Side-chain swaps in an antibody Fv against a clostridial chemotaxis protein

The binder covered a mostly helical surface on a chemotaxis protein from Clostridia, whose sequence here may represent a single domain. One part of this surface, near the N-terminus, was rich in charged side chains. Another, nearer the C-terminus, mixed charges with leucines and continued into a loop.

Target sequence: MNVEDRKFLDRINKYAEKVLGDIDPQKTPVSLQLEKLKPEMERIAGETGEALDDIFIRYMDLASEAGAEAERKLKEELGPDLDLDLGGE

Starting Fv: VH: QVQLVQSGAEVKKPGASVKVSCKASGYPSTLYTIHWVRQAPGQGLEWMGYILNRRNKTKYNEKFKGKATMTSDTSASTAYMELSSLRSDDTAVYYCARLDLMLGLGLDYWGQGTTVTVSS VL: DIVMTQSPSTLSASVGDRVTITCKASQSINFELAWYQQKPGKAPKLLISDAIILQSGVPSRFSGSGSGTEFTLTISSLQPDDFATYFCQQNKKLPFTFGQGTKLEIK

All structures came from models, and every effect on binding was computed from them rather than measured. Binder residues carry the prefix HC (heavy chain) or LC (light chain), and unprefixed residues belong to the target. Numbering is sequential along each chain and follows no antibody scheme.

At the start, CDR-H2 lay against Glu77, Leu78 and Leu82, while CDR-H3 reached both Leu74 and the charged stretch from Asp10 to Glu17. The light chain met the regions around Arg6 and Lys73. Each candidate was built from, and compared with, the best design so far, termed the parent sequence.

1. HC K57A+T58A scored level with the parent sequence, which was retained. HC Lys57 had rested against Leu78, whereas alanine only grazed it, and HC position 58 stayed at the margin of that leucine. Neither original side chain appeared essential.

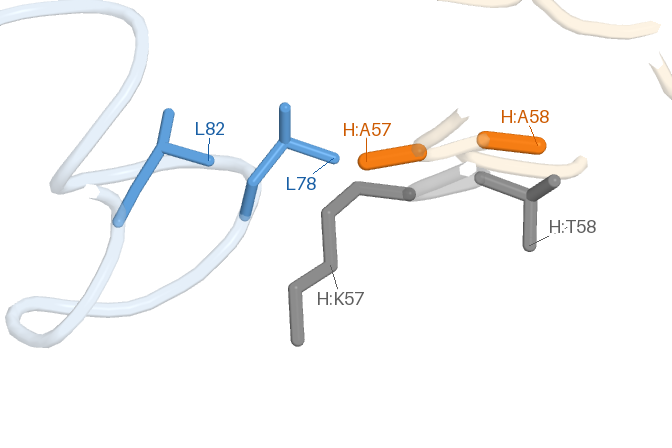
HC K57A+T58A beside Leu78 and Leu82, with old side chains in gray, new ones in orange and target residues in blue. Throughout, dashed lines are the polar contacts of just the one model drawn; the discussion ignores those that don't recur across predictions.

2. HC Y50G+K57R with LC F31Y greatly underperformed in silico. No reliable pose emerged, so the new contacts could not be assessed. HC Tyr50 had hydrogen-bonded to Glu77 and lain against both it and Leu78. Removing its ring was a plausible cause, although the other swaps could not be excluded.

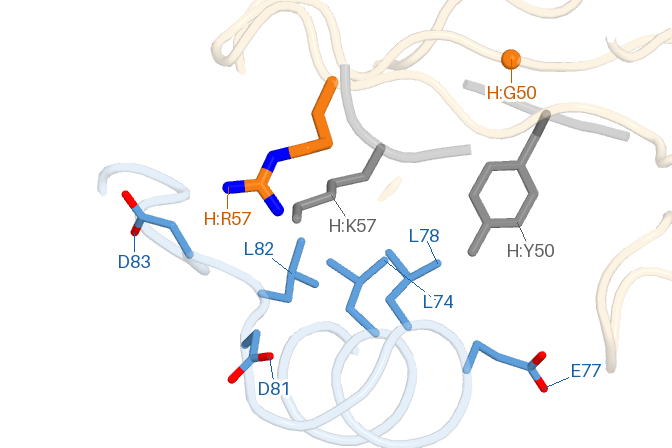
HC Y50G+K57R near Leu74, Glu77, Leu78 and Leu82.

3. HC R55K+D100N outperformed the parent sequence in silico and replaced it. HC Lys55 kept the hydrogen bond that arginine had made to the Asp83 backbone. HC Asp100 had held a negative charge close to Glu17, and neutral asparagine probably relieved that repulsion, though the swaps were not tested separately. Nearby, HC Met102 gained contact with Ala66, and HC Leu103 a backbone hydrogen bond to Arg6.

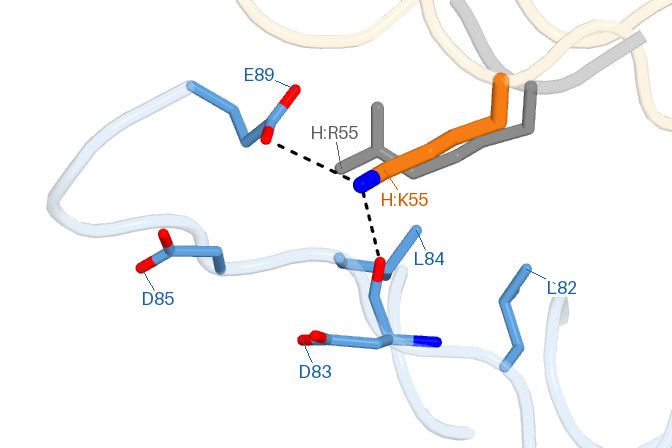
HC R55K beside the target segment containing Asp83, Leu84 and Asp85.

4. HC K57A with LC I52T left predicted binding essentially unchanged and was not adopted. This time alanine preserved the packing against Leu78. The smaller, more polar LC Thr52 gave up most of the isoleucine's contact with Val3, which suggested that this contact contributed little.

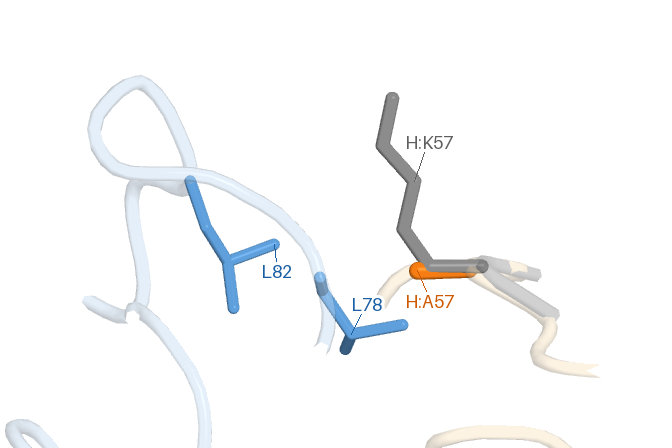
HC K57A next to Leu78 and Leu82.

5. HC Y27W+L101I+L103K gave a poorer predicted binder. HC Trp27 found no stable partner, and HC Ile101 still met Leu74. HC Lys103 formed a salt bridge with Glu17 but lost the leucine's packing against Leu9 and Asn13 and its backbone bond to Arg6. The salt bridge from LC Asp50 to Arg6 also disappeared, and the new charge pair apparently did not offset these losses.

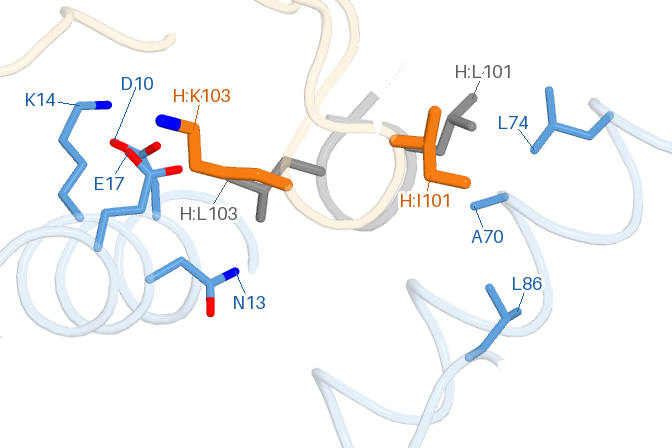
HC L101I+L103K among Asn13, Lys14, Glu17 and Leu74.

6. HC S29G+K57A+G104S scored far above the parent sequence, and all three swaps were carried forward. HC Gly104 had made no lasting contact, but serine lay against Arg6 and bonded to Asp10 through both backbone and side chain. The backbone bond to Arg6 passed from HC Leu103 to HC Met102. HC Gly29 brushed Ile23 and Pro25, while HC Ala57 stayed on Leu78. A small hydroxyl suits a carboxylate partner, making serine the likeliest contributor, although its effect was not isolated.

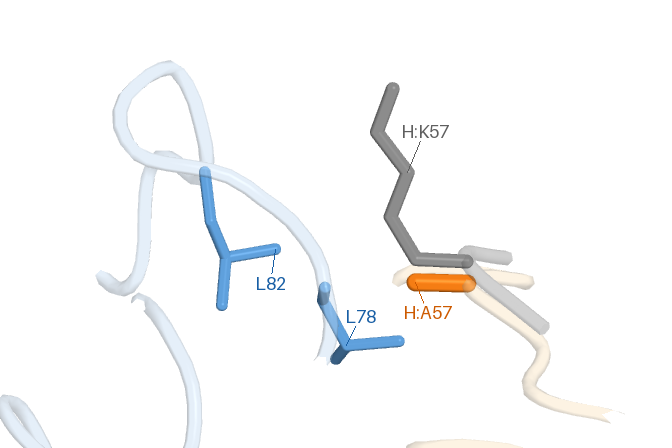
HC K57A shown with Leu78 and Leu82.

7. HC T58A with LC I53F scored below the new parent sequence. LC Ile53 had lain along Arg6 and Lys7, whereas phenylalanine met Val3 and Lys7. HC Met102 lost its backbone bond to Arg6, and HC Ser104 its packing there. Because HC T58A had been tolerated in candidate 1, suspicion fell mainly on the bulkier ring.

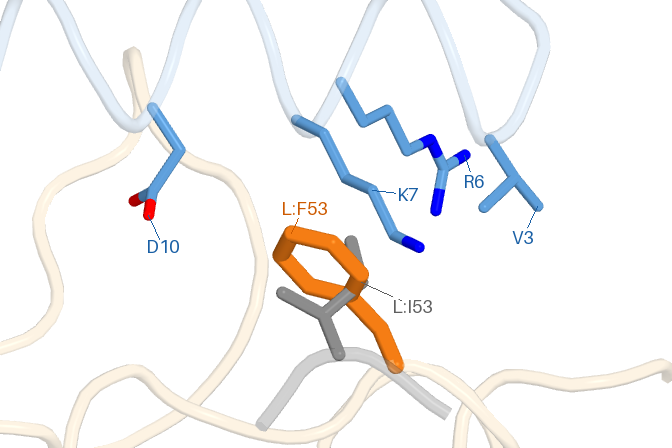
LC I53F near Val3, Arg6, Lys7 and Asp10.

8. HC A57Q+L103R was a much poorer predicted binder. HC Gln57 still contacted Leu78. HC Arg103 retained the leucine's packing partners and added salt bridges to Asp10 and Glu17, but brought positive charge close to Lys14. HC Met102 and HC Ser104 also lost interactions with Arg6. Repulsion and the cost of stripping water from arginine may have outweighed the new bridges.

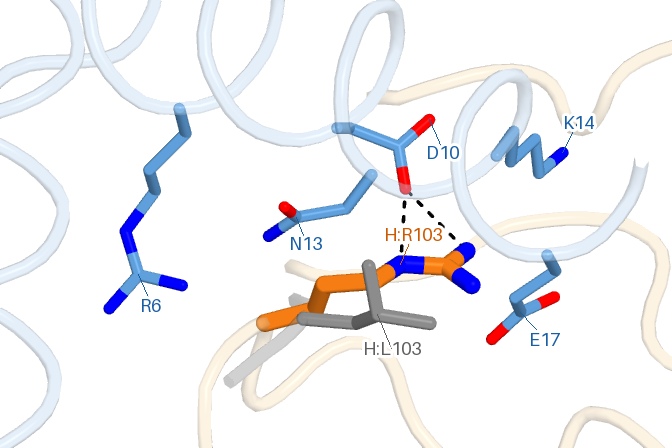
HC L103R among Arg6, Asp10, Asn13, Lys14 and Glu17.

9. HC S104T with LC I53F underperformed in silico. Threonine kept a hydroxyl yet lost both hydrogen bonds to Asp10 and the packing against Arg6, perhaps because its extra methyl group did not fit. LC Phe53 exchanged Lys7 for Val3. Either swap could have contributed.

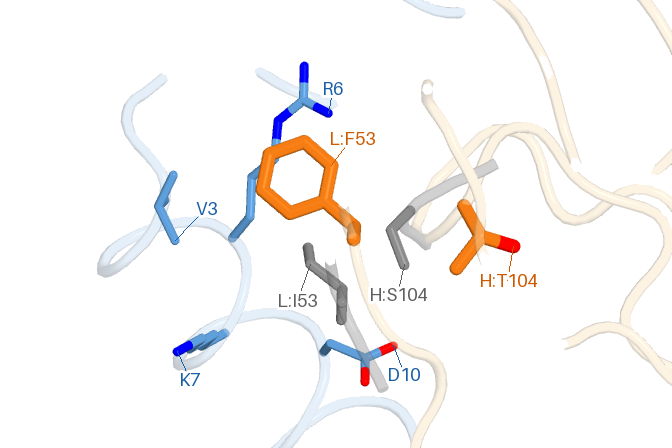
HC S104T and LC I53F beside Val3, Arg6, Lys7 and Asp10.

10. With HC G29Y+T33Y, the candidate scored far below the parent sequence. HC Tyr29 made no persistent contact. HC Tyr33 packed against Leu74, which threonine had only skimmed, but HC Leu31 lost Leu74 and HC Leu52 lost Leu78 and Leu82. The added bulk seemed to displace existing hydrophobic packing.

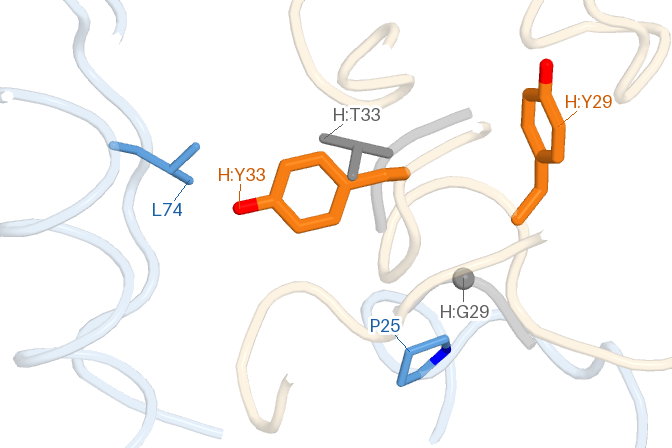
HC G29Y+T33Y shown with Pro25 and Leu74.

11. HC K55Y+S104Q underperformed by a wide margin in silico. HC Tyr55 stayed against Leu84 but lacked the lysine's bond to the Asp83 backbone. The longer HC Gln104 bonded to Lys73 and made a backbone bond with Arg6, leaving Asp10 behind. These new bonds apparently could not replace the old ones, and packing on the target's leucines also diminished.

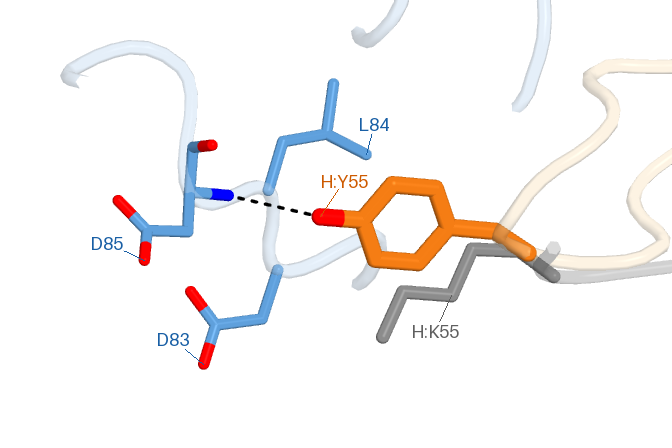
HC K55Y next to Asp83, Leu84 and Asp85.

12. HC R54Q+L99A with LC I53F produced a poorer predicted binder. HC Arg54 had only grazed Gln26, and neither HC Leu99 nor the two heavy-chain replacements engaged the target consistently. LC Phe53 covered Arg6, Lys7 and now Asp10, but HC Met102 lost its backbone bonds to Arg6 and Asn13. The ring, or the shortened side chain at HC position 99, may have shifted CDR-H3.

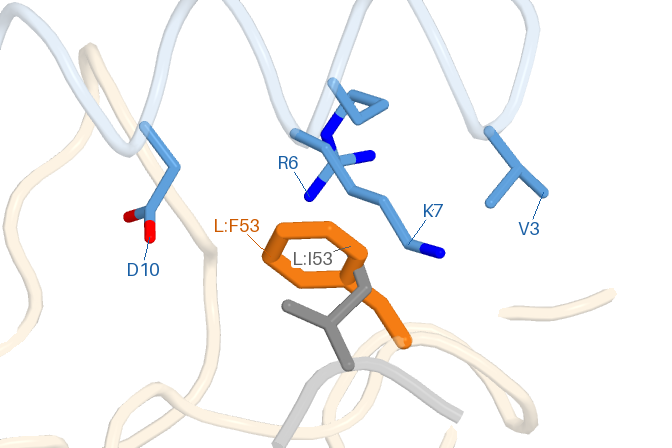
LC I53F alongside Val3, Arg6, Lys7 and Asp10.

13. HC R54Q+L101V with LC N91S scored far below the parent sequence. HC Gln54 again had no stable partner, and HC Val101 kept the leucine's contacts with Ala70 and Leu74. LC Ser91 lost the asparagine's backbone hydrogen bond to Lys73, while HC Met102 lost its bond to Arg6. Even modest shortening thus seemed able to disturb backbone placement.

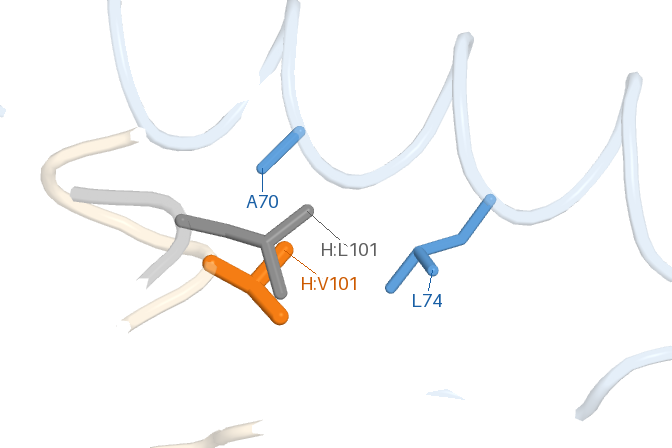
HC L101V beside Ala70 and Leu74.

14. HC S104I+D108G+Y109F greatly underperformed in silico. Lacking a hydroxyl, HC Ile104 made no bond to Asp10 and only glancing contacts elsewhere. HC Gly108 removed a negative charge near Glu17, but also the salt bridge to Lys14. HC Phe109 settled against Glu17, probably a poor exchange for those polar interactions.

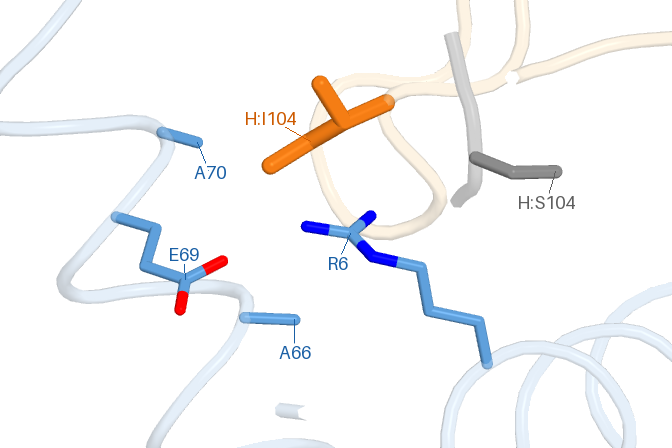
HC S104I near Arg6, Ala66, Glu69 and Ala70, with the old binder superimposed on the new pose.

15. HC L52F with LC I53L made a much poorer predicted binder. HC Leu52 had nestled among Leu74, Leu78 and Leu82, and phenylalanine traded Leu78 for Leu84. HC Leu31 also lost Leu74. LC Leu53 kept Arg6 but released Lys7. Since both swaps preserved hydrophobicity, shape was the likely issue.

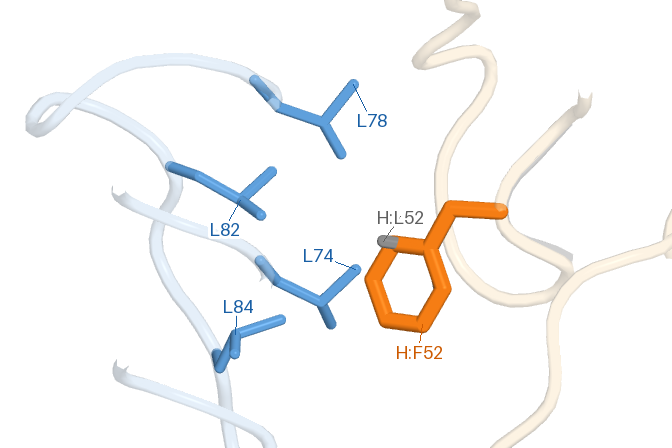
HC L52F among Leu74, Leu78, Leu82 and Leu84.

16. For HC D108L+Y109R with LC E32R, predicted binding scored far below that of the parent sequence. HC Arg109 gained a salt bridge with Glu17, but the bridges from HC Asp108 to Lys14 and from LC Glu32 to Lys73 were lost. LC Arg32 instead lay against the similarly charged Lys73. Depriving these lysines of their acidic partners probably dominated.

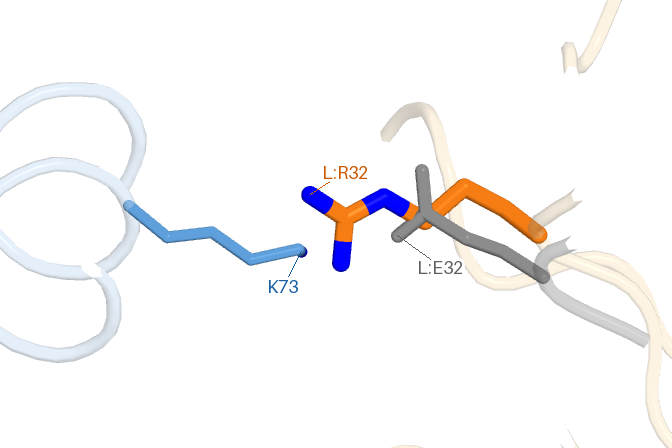
LC E32R beside Lys73.

17. HC P28N+R54Q+K55R underperformed heavily in silico. HC Asn28 lost the proline's packing against Glu17, and HC Gln54 was unengaged. HC Arg55 kept the bond to the Asp83 backbone but rested on Asp85 instead of Leu84. CDR-H3 also lost contacts with Arg6 and Asp10. Removing proline may have loosened CDR-H1, although the contacts did not clearly explain so large a drop.

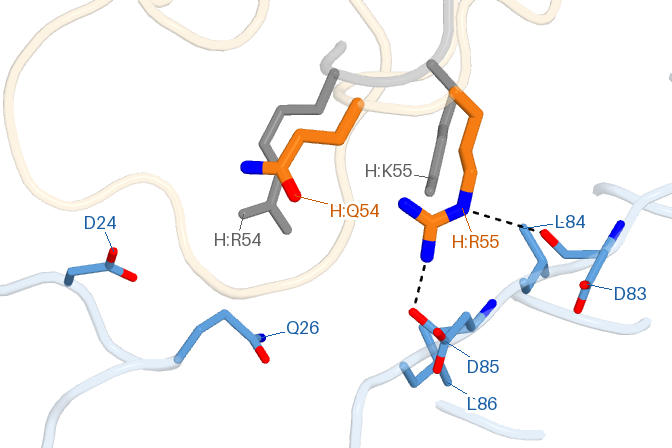
HC R54Q+K55R near Gln26, Asp83, Leu84 and Asp85.

The best design overall was candidate 6, which carried HC S29G+R55K+K57A+D100N+G104S relative to the start. It was a far better predicted binder than the starting Fv, and its interface was modelled with moderate confidence.

Final Fv: VH: QVQLVQSGAEVKKPGASVKVSCKASGYPGTLYTIHWVRQAPGQGLEWMGYILNRKNATKYNEKFKGKATMTSDTSASTAYMELSSLRSDDTAVYYCARLNLMLSLGLDYWGQGTTVTVSS VL: DIVMTQSPSTLSASVGDRVTITCKASQSINFELAWYQQKPGKAPKLLISDAIILQSGVPSRFSGSGSGTEFTLTISSLQPDDFATYFCQQNKKLPFTFGQGTKLEIK

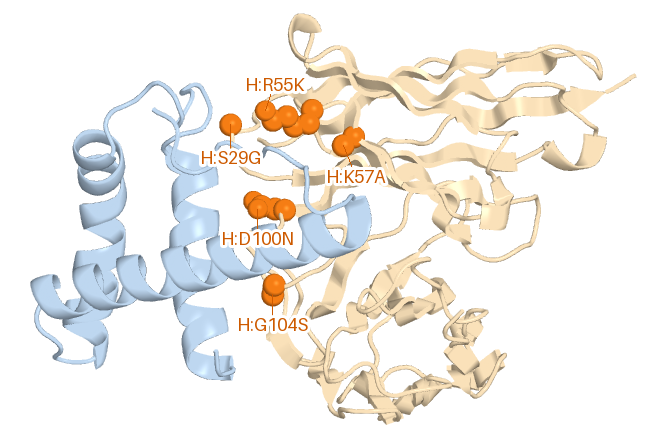
The final complex, with the target in pale blue, the binder in pale orange and side chains that differ from the start as orange spheres.

Because swaps were always made in groups, preferences at single positions remained inferences. Along the charged helix, the predictions favored a small hydroxyl, HC Ser104, facing Asp10, with HC Leu103 packed alongside and HC Met102 making backbone bonds to Arg6 and Asn13. Glu17 was best matched by neutral HC Asn100, which hydrogen-bonded to it in the final model, together with basic HC Arg98 and packing from HC Pro28. Acidic HC Asp108 and LC Glu32 were the preferred partners for Lys14 and Lys73, respectively.

On the leucine-rich side, the predictions favored leucines at HC positions 31, 52 and 101, HC Tyr50 at Glu77 and Leu78, HC Lys55 at the Asp83 backbone, and LC Asn91 at Lys73. Alanine sufficed at HC position 57. They disfavored candidates with larger residues at HC position 104, positive charge at HC position 103, aromatic rings at HC positions 33 or 52, or replacements for LC Ile53, even when such candidates added new contacts or salt bridges.